Side-chain recognition between a minibinder and a tetratricopeptide repeat protein

The target is a tetratricopeptide repeat protein from Nocardioides, or possibly one domain of it: MTWPASASGGRVRHAAARVTSALLLCSIVGLGAGCSGDSGDEVDPKATQAAVQALVDRGASELATGDLDAATSTFDSVLELDAGNAVAHYNLGLIAQQSGSLDSAITHYDAALDSDGDYGPALYNKAILLEGDDLEGAVELYRETIDAQPAYAPAYMRLGFALDHLGRADEAQRYLERGVQLDPEMAEVAIPDYEPAES

The starting design is a minibinder of 77 residues: MSEIEKRRREIRRALKEALENFDELEDDEAEDFLEEVKDFLVEPIKTGKTNHEMIDVLSLFRELLKKYEERKRRKRR

Folding the sequences together gives this model.
Amino acid sequence: MTWPASASGGRVRHAAARVTSALLLCSIVGLGAGCSGDSGDEVDPKATQAAVQALVDRGASELATGDLDAATSTFDSVLELDAGNAVAHYNLGLIAQQSGSLDSAITHYDAALDSDGDYGPALYNKAILLEGDDLEGAVELYRETIDAQPAYAPAYMRLGFALDHLGRADEAQRYLERGVQLDPEMAEVAIPDYEPAES
Amino acid sequence: MSEIEKRRREIRRALKEALENFDELEDDEAEDFLEEVKDFLVEPIKTGKTNHEMIDVLSLFRELLKKYEERKRRKRR
Repeated sequence: MTWPASASGGRVRHAAARVTSALLLCSIVGLGAGCSGDSGDEVDPKATQAAVQALVDRGASELATGDLDAATSTFDSVLELDAGNAVAHYNLGLIAQQSGSLDSAITHYDAALDSDGDYGPALYNKAILLEGDDLEGAVELYRETIDAQPAYAPAYMRLGFALDHLGRADEAQRYLERGVQLDPEMAEVAIPDYEPAES
Repeated sequence: MSEIEKRRREIRRALKEALENFDELEDDEAEDFLEEVKDFLVEPIKTGKTNHEMIDVLSLFRELLKKYEERKRRKRR
């Protein structure tokens, strides 16, 4: 069975796909014939949007299989075509978080939030990263997560646990009860370790 | 909302079980399951909806995929 070959070949395929995307855009913009370094060229927005989507799809497959270097390059290529693409920034933040590059992760989540201020997953993941160093800041981001996604039970649990740790037990209990009301399985969620990951 | 979270939990439990019992997992079962999990993981990544709760599932999936790839390589000897 050859499933692993597609995962192991991601870097080669990324290079080929990047060249293909550049050629498609350069036949409109002109890689060697009309590429005069201006943004005024008549690029078809539907072609650009399709190229962005194809790169996002590729990056998603690479990220899922753990091809993180390839996924990073692919999502960087998305940002070359669409600098404010919130999905690309969000996924680059996820890759940085998995690699332990927490400052880089927060930078990318912030870039995603600059593009979409109600981006619940970015709010939630950033809040998780702040728990060790800025629990008050995490509380505010969990509130924003709930505002964006009022039925997302895990955010209620995280907020409640954080408030209880800060000594706001009555308020914490209201959020914990709401989280369990939304999803009874939240009653089994473990309290996070609020100690910073590194020393 | 609740359907995606329910599915995530089911897949996480199944991944843990597959890892614990990997030696007893047949190749065709492993392939079908890994493909199903990949399809589940790719959609939230494409739409930017992978949250902290999904990171654990990604890690388990990659671990199982690596074990399966290693087993397939050894059988080609």

The site is largely helical. Binder helices 2 and 3 meet the target's stretch from D57 to G66, with target W3 alongside. The loop joining these helices and the start of helix 3 reach an aromatic surface formed by target Y90, Y119, Y124 and Y152. From helix 1, binder R9 forms salt bridges with target D183 and E185.

All structures and binding outcomes here are computed, and none has been measured. Each mutant is made from, and compared with, the best binder so far, called the template.

The first mutant is N51I/R62W. Binder N51, in the loop, rests on target Y124 and hydrogen-bonds to Y152, while binder R62, in helix 3, lies against target G66 and bonds to Q98 and the L63 backbone. With both substitutions in place, predicted binding falls sharply. The isoleucine touches target P121 and Y152, the tryptophan spreads across target L63, G66, L68 and Q98, and the binder shifts. Losing the hydrogen bonds to target Y152 and Q98 may contribute, but the two substitutions cannot be judged separately.

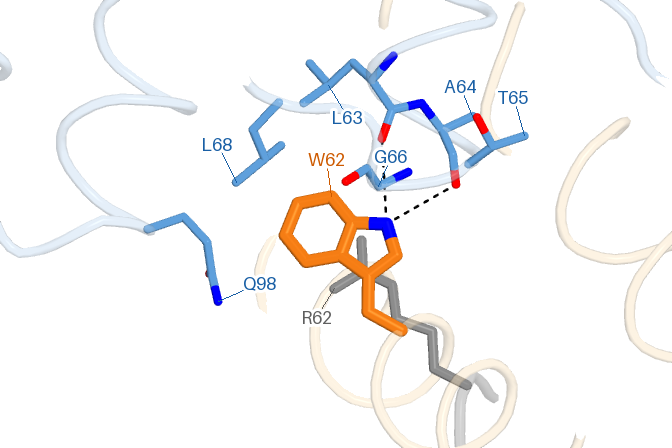
R62W beside target L63, G66, L68 and Q98, with the old side chain gray, the new one orange and target residues blue. In every panel, a dashed line is a polar contact in that particular model; the description keeps to bonds found in a majority of the models.

E31I replaces a helix 2 glutamate that has no lasting contact with the target. Should the binder carry it, its affinity is expected to drop steeply. The isoleucine finds no partner either, yet the binder moves, and its K38, V42 and R62 lose interactions. Local contacts do not explain the effect.

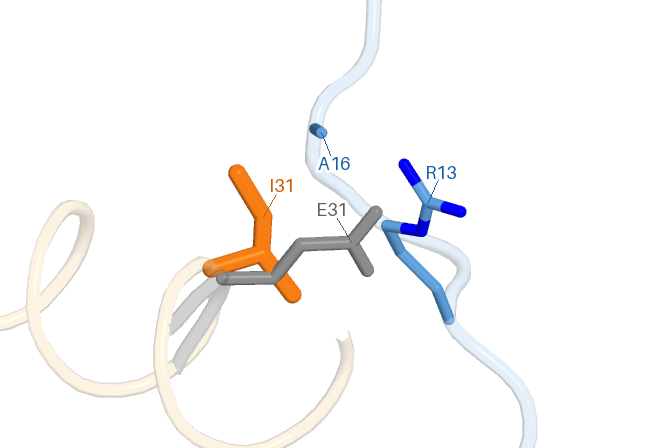
E31I with target R13 and A16, the old binder superimposed on the new pose.

R62I/E69Q changes the arginine that bonds to target L63 and Q98, along with a helix 3 glutamate that has no regular partner. The pair leaves the modelled hold on the target far looser. Binder I62 touches target L68 and Q98, and the pose changes. An isoleucine side chain cannot donate hydrogen bonds, a plausible cost, although E69Q may share the responsibility.

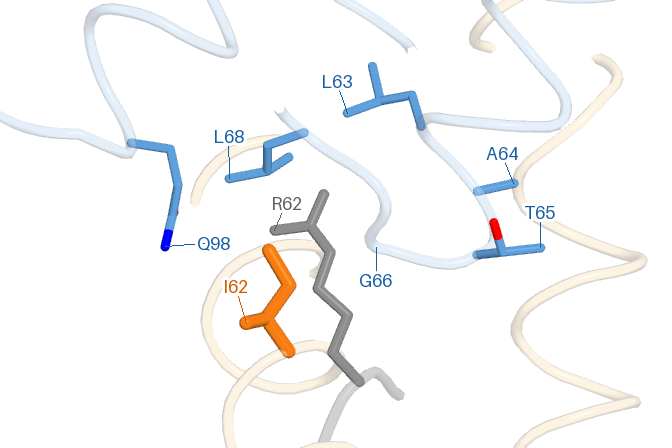
R62I near target L63, G66, L68 and Q98.

K38Q alters a helix 2 lysine that lies against target W3 and T65 and hydrogen-bonds to S61. Introducing it is predicted to lower binding. The glutamine keeps only target T65, and the binder settles differently. Lysine's longer reach probably lets it pack with its carbon chain while bonding through its tip.

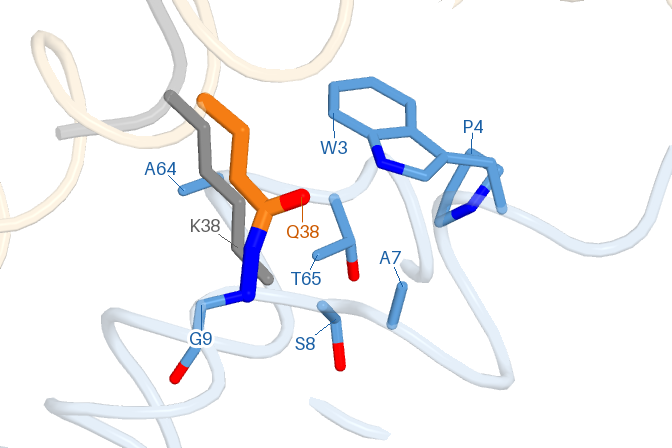
K38Q with target W3, A64 and T65.

E53I replaces a glutamate early in helix 3 that hydrogen-bonds to target Y124. Against the template, the mutant is computed to be much weaker. The isoleucine makes no persistent contact, and in the shifted pose binder T50 leaves target L94 and binder H52 loses its backbone bond to target N125. The glutamate may help seat this segment in the starting design.

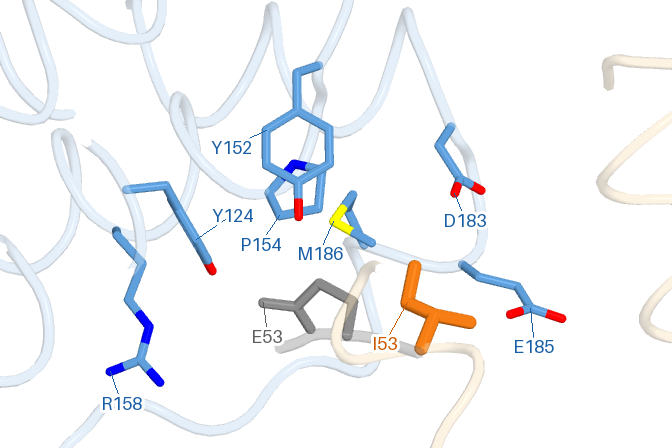
E53I with target Y124, Y152, P154 and R158.

G48N adds a side chain to the loop glycine whose backbone bonds to target Y119. With G48N in place, predicted binding falls a long way. No reliable bound arrangement emerges, so new contacts cannot be assigned. The loop may need glycine's small size or its freedom to adopt unusual backbone angles.

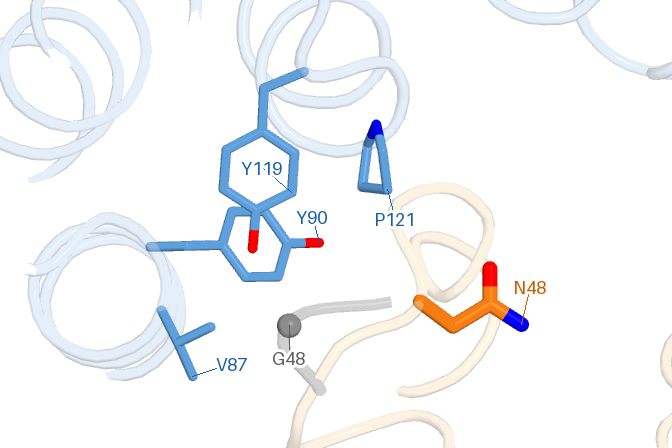
G48N overlaid on the earlier design's pose, with target V87, Y90, Y119 and P121.

H52Y/I55L changes the early part of helix 3. Binder H52 lies on target Y124 and I128, its backbone bonded to N125, while binder I55 only grazes target Q97 and Q98. Should the binder carry both, its affinity is expected to rise, and this mutant becomes the template. The tyrosine preserves the histidine's contacts, and the leucine reaches target L94. Binder E53 also gains a bond to target Y152, and binder L58 meets target A64. Better nonpolar packing is a likely reason, though neither substitution can be credited alone.

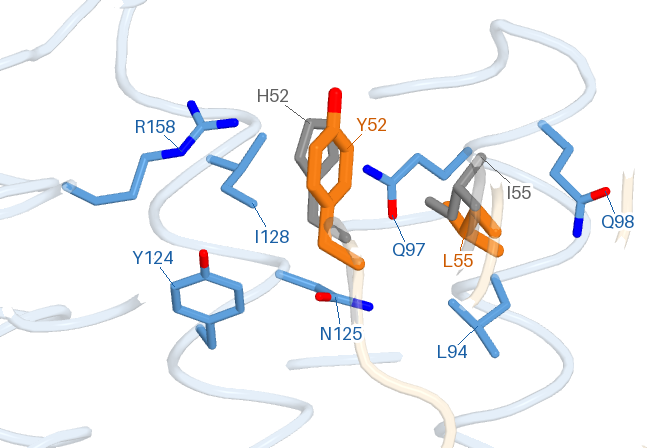
H52Y/I55L with target L94, Q97, Q98, Y124 and I128.

In T50M/E53Y, the loop threonine being replaced touches target L94 and bonds through its backbone to Y90, and the glutamate bonds to target Y124 and Y152 and touches P154. The pair leaves the predicted hold about as it was, and is not retained. The methionine keeps the threonine's contacts, whereas the tyrosine rests only on target P154 in a shifted pose. Larger packing surfaces may offset the lost hydrogen bonds.

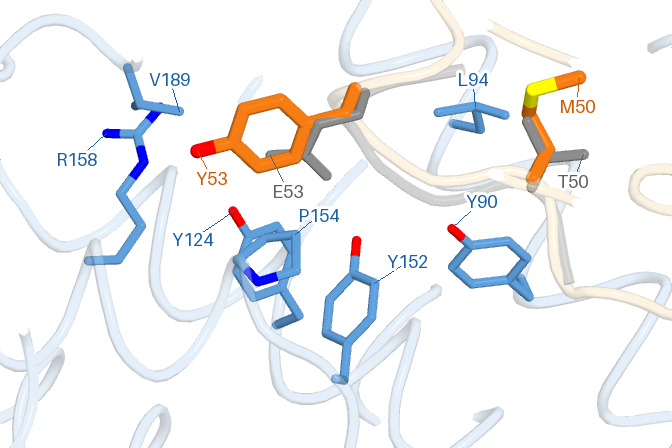
T50M/E53Y with target Y90, L94, Y124, Y152 and P154.

N51D puts a charge on the loop residue that touches and hydrogen-bonds to target Y152. Introducing it is predicted to raise binding, and it joins H52Y/I55L in the template. The aspartate engages target Y152 as before, while binder E53 trades its bond to that tyrosine for a salt bridge with target R158. The benefit may come from this rearrangement nearby, since the contacts of position 51 itself are unchanged.

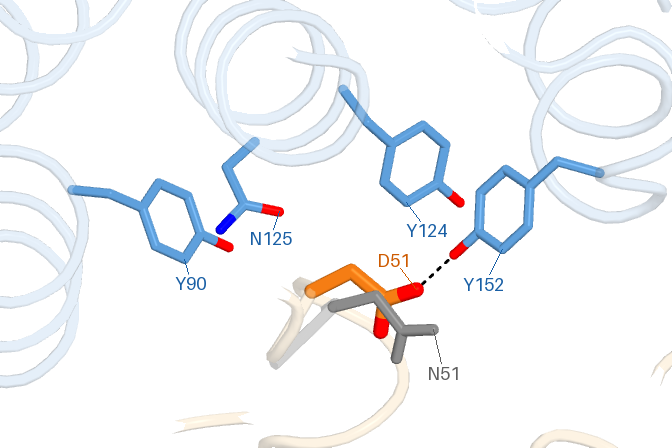
N51D with target Y90, Y124, N125 and Y152.

D51L exchanges that aspartate, with its bond to target Y152, for a nonpolar side chain. Mutant and template are roughly equivalent in computed binding, so the aspartate stays. The leucine nestles against target P121, Y124 and Y152, and binder E53 returns from target R158 to Y152. Packing on these rings can apparently substitute for the polar arrangement.

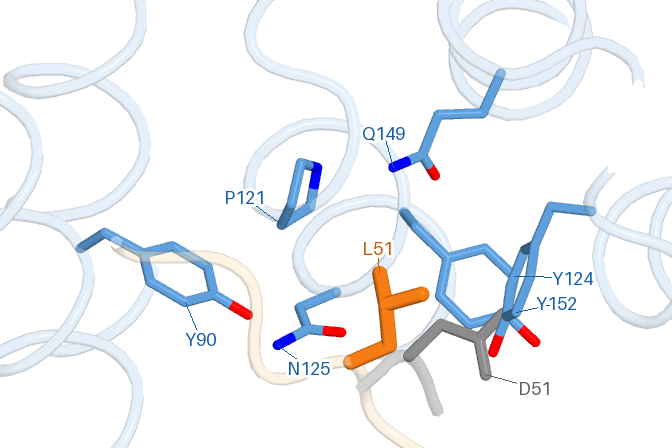
D51L with target P121, Y124 and Y152.

R62W/L65Q alters helix 3, where the arginine now bonds to target Q98 and the backbone of L63 and A64, and the leucine lies against target W3 and T65. With both in place, modelled binding falls heavily. The tryptophan keeps the backbone bonds but only packs against target Q98, and the glutamine scarcely reaches target T65. Helix 2 also loses contacts with target A60 and S61. Either substitution could be responsible.

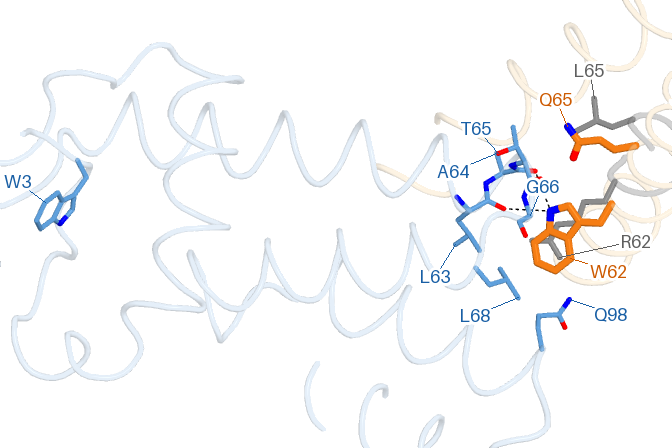
R62W/L65Q with target W3, L63, A64, T65 and Q98.

L25I/R62W combines the same replacement of the arginine with a change at a loop leucine that has no settled target contact. Should the binder carry this pair, its affinity is expected to fall. The isoleucine stays unengaged, and the tryptophan again lacks the hydrogen bond to target Q98. As the pose moves, binder K49 gains a salt bridge with target D116, but binder T50 lets go of target Y90 and L94. The new contacts seem not to repay those lost.

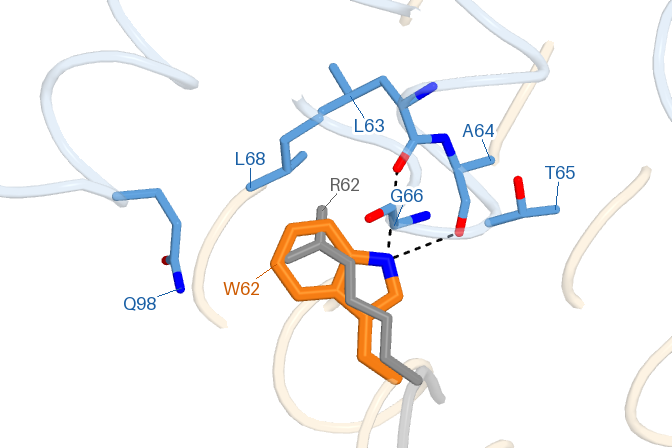
R62W of the L25I/R62W mutant, with target L63, A64, L68 and Q98.

E17Y/L25I changes a helix 1 glutamate and that same loop leucine, neither in regular contact with the target. It leaves the computed hold essentially unchanged, and the template stands. Both new side chains reach target W3, so extra packing there appears to add little. The result also suggests that R62W caused the preceding loss.

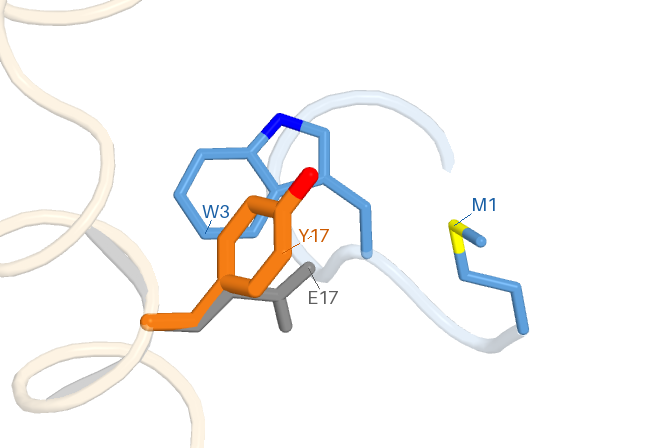
E17Y with target M1 and W3, the old binder superimposed on the new pose.

A14L/R62W enlarges a helix 1 alanine with no lasting target contact and replaces the arginine that links target Q98 to the L63 and A64 backbone. Introducing the pair is predicted to lower binding greatly. The leucine gains no partner, and the tryptophan hydrogen-bonds only to target A64. Binder K38 and E53 lose their bonds to target S61 and Y124, respectively. The tryptophan is again suspect, although an effect of A14L cannot be excluded.

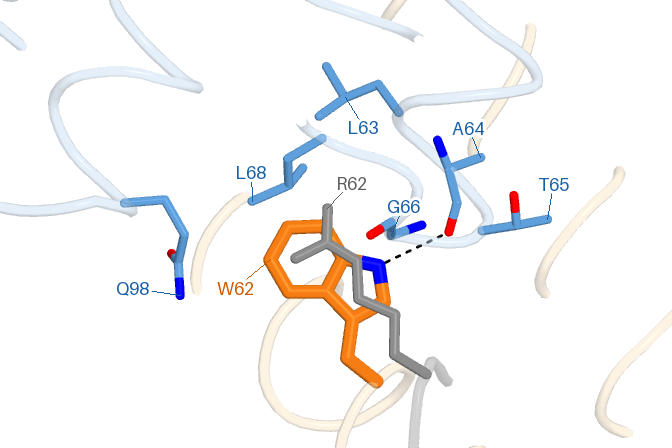
R62W of the A14L/R62W mutant, with target L63, A64, G66 and Q98.

Y52W/R62W replaces the same arginine and the tyrosine that rests on target Y124 and I128. Relative to the template, predicted binding is far weaker. Binder W52 retains the tyrosine's contacts, while binder W62 hydrogen-bonds only to target L63, and helix 2 loses contacts with target A60 and S61. This pattern points toward position 62 without clearing position 52.

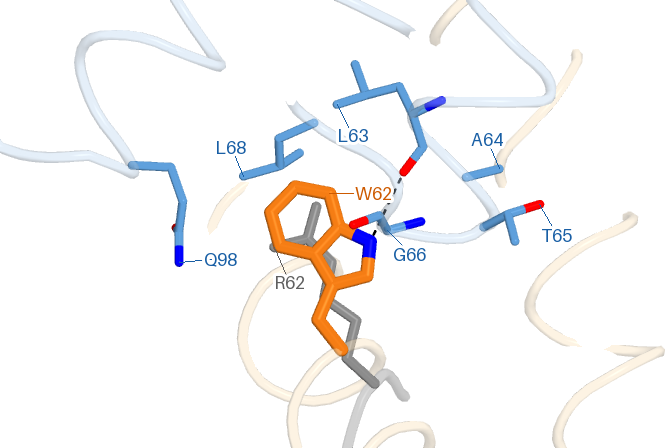
R62W of the Y52W/R62W mutant, with target L63, G66, L68 and Q98.

L65Q, now alone, makes a polar residue of the leucine that covers target W3 and T65. With it in place, computed binding drops sharply. The glutamine merely brushes target T65, and binder K38 and V42 part from target S61 and A60. The leucine's fit probably steadies the neighbouring helix as well, and its removal could by itself account for the result with R62W/L65Q.

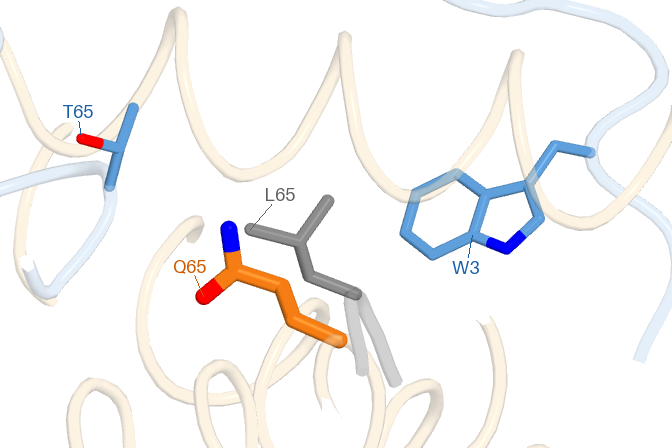
L65Q with target W3 and T65.

R62A/L65F trims away the arginine's link to target L63, A64 and Q98 and puts a ring in place of the leucine on target W3 and T65. Should the binder carry both, its affinity is expected to fall steeply. Neither new side chain makes more than glancing contact, the pose moves, and binder E53 loses its salt bridge with target R158. Nonpolar character alone seems insufficient to reproduce the leucine's packing, though the missing arginine confounds the comparison.

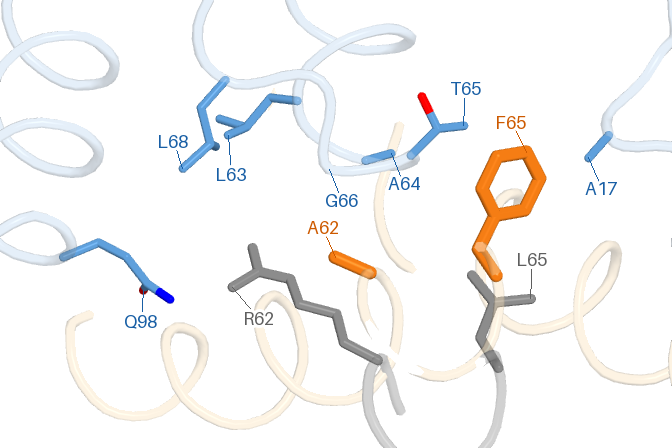
R62A/L65F with target L63, A64, T65, G66 and Q98.

The best design carries N51D/H52Y/I55L, has a confidently modelled interface, and is predicted to bind far better than the start: MSEIEKRRREIRRALKEALENFDELEDDEAEDFLEEVKDFLVEPIKTGKTDYEMLDVLSLFRELLKKYEERKRRKRR

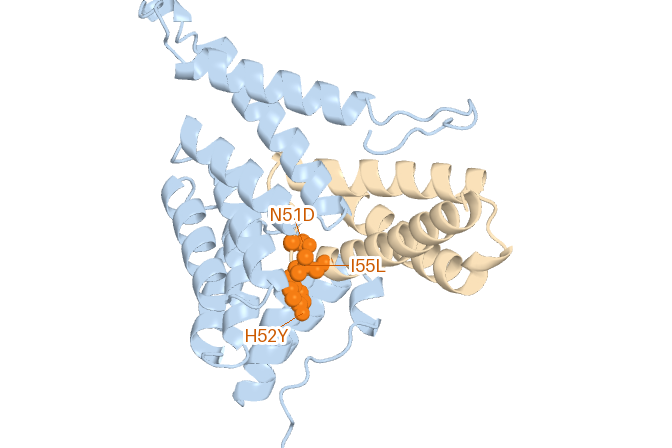
The final complex, with the target pale blue, the binder pale orange and the side chains of N51D/H52Y/I55L as orange spheres.

Around target D57 to G66, the predictions favor nonpolar packing flanked by long, basic side chains. Binder V42, I45, L58 and F61 cover the patch formed by target A60, L63, A64 and T65, and leucine at binder position 65 fits against target W3 and T65. Binder K46 pairs with target D57, binder K38 bonds to target S61, and binder R62 links the target backbone to Q98. Every mutant lacking that arginine is predicted to bind less well, although each also carries a second substitution.

On the tyrosine-rich surface, the predictions favor glycine at binder position 48, and tyrosine at 52 together with leucine at 55, facing target Y124, I128 and L94. Aspartate and leucine serve about equally at binder position 51. Glutamate at 53 engages target Y124 and R158, though tyrosine is tolerated there alongside T50M.

The changes to avoid, on these predictions, are glutamine at binder position 38 or 65, asparagine at 48, isoleucine at 31 or 53, and replacement of R62. Additional contact is not enough in itself, and the favored substitutions are those that add interactions while leaving the binder seated where it was.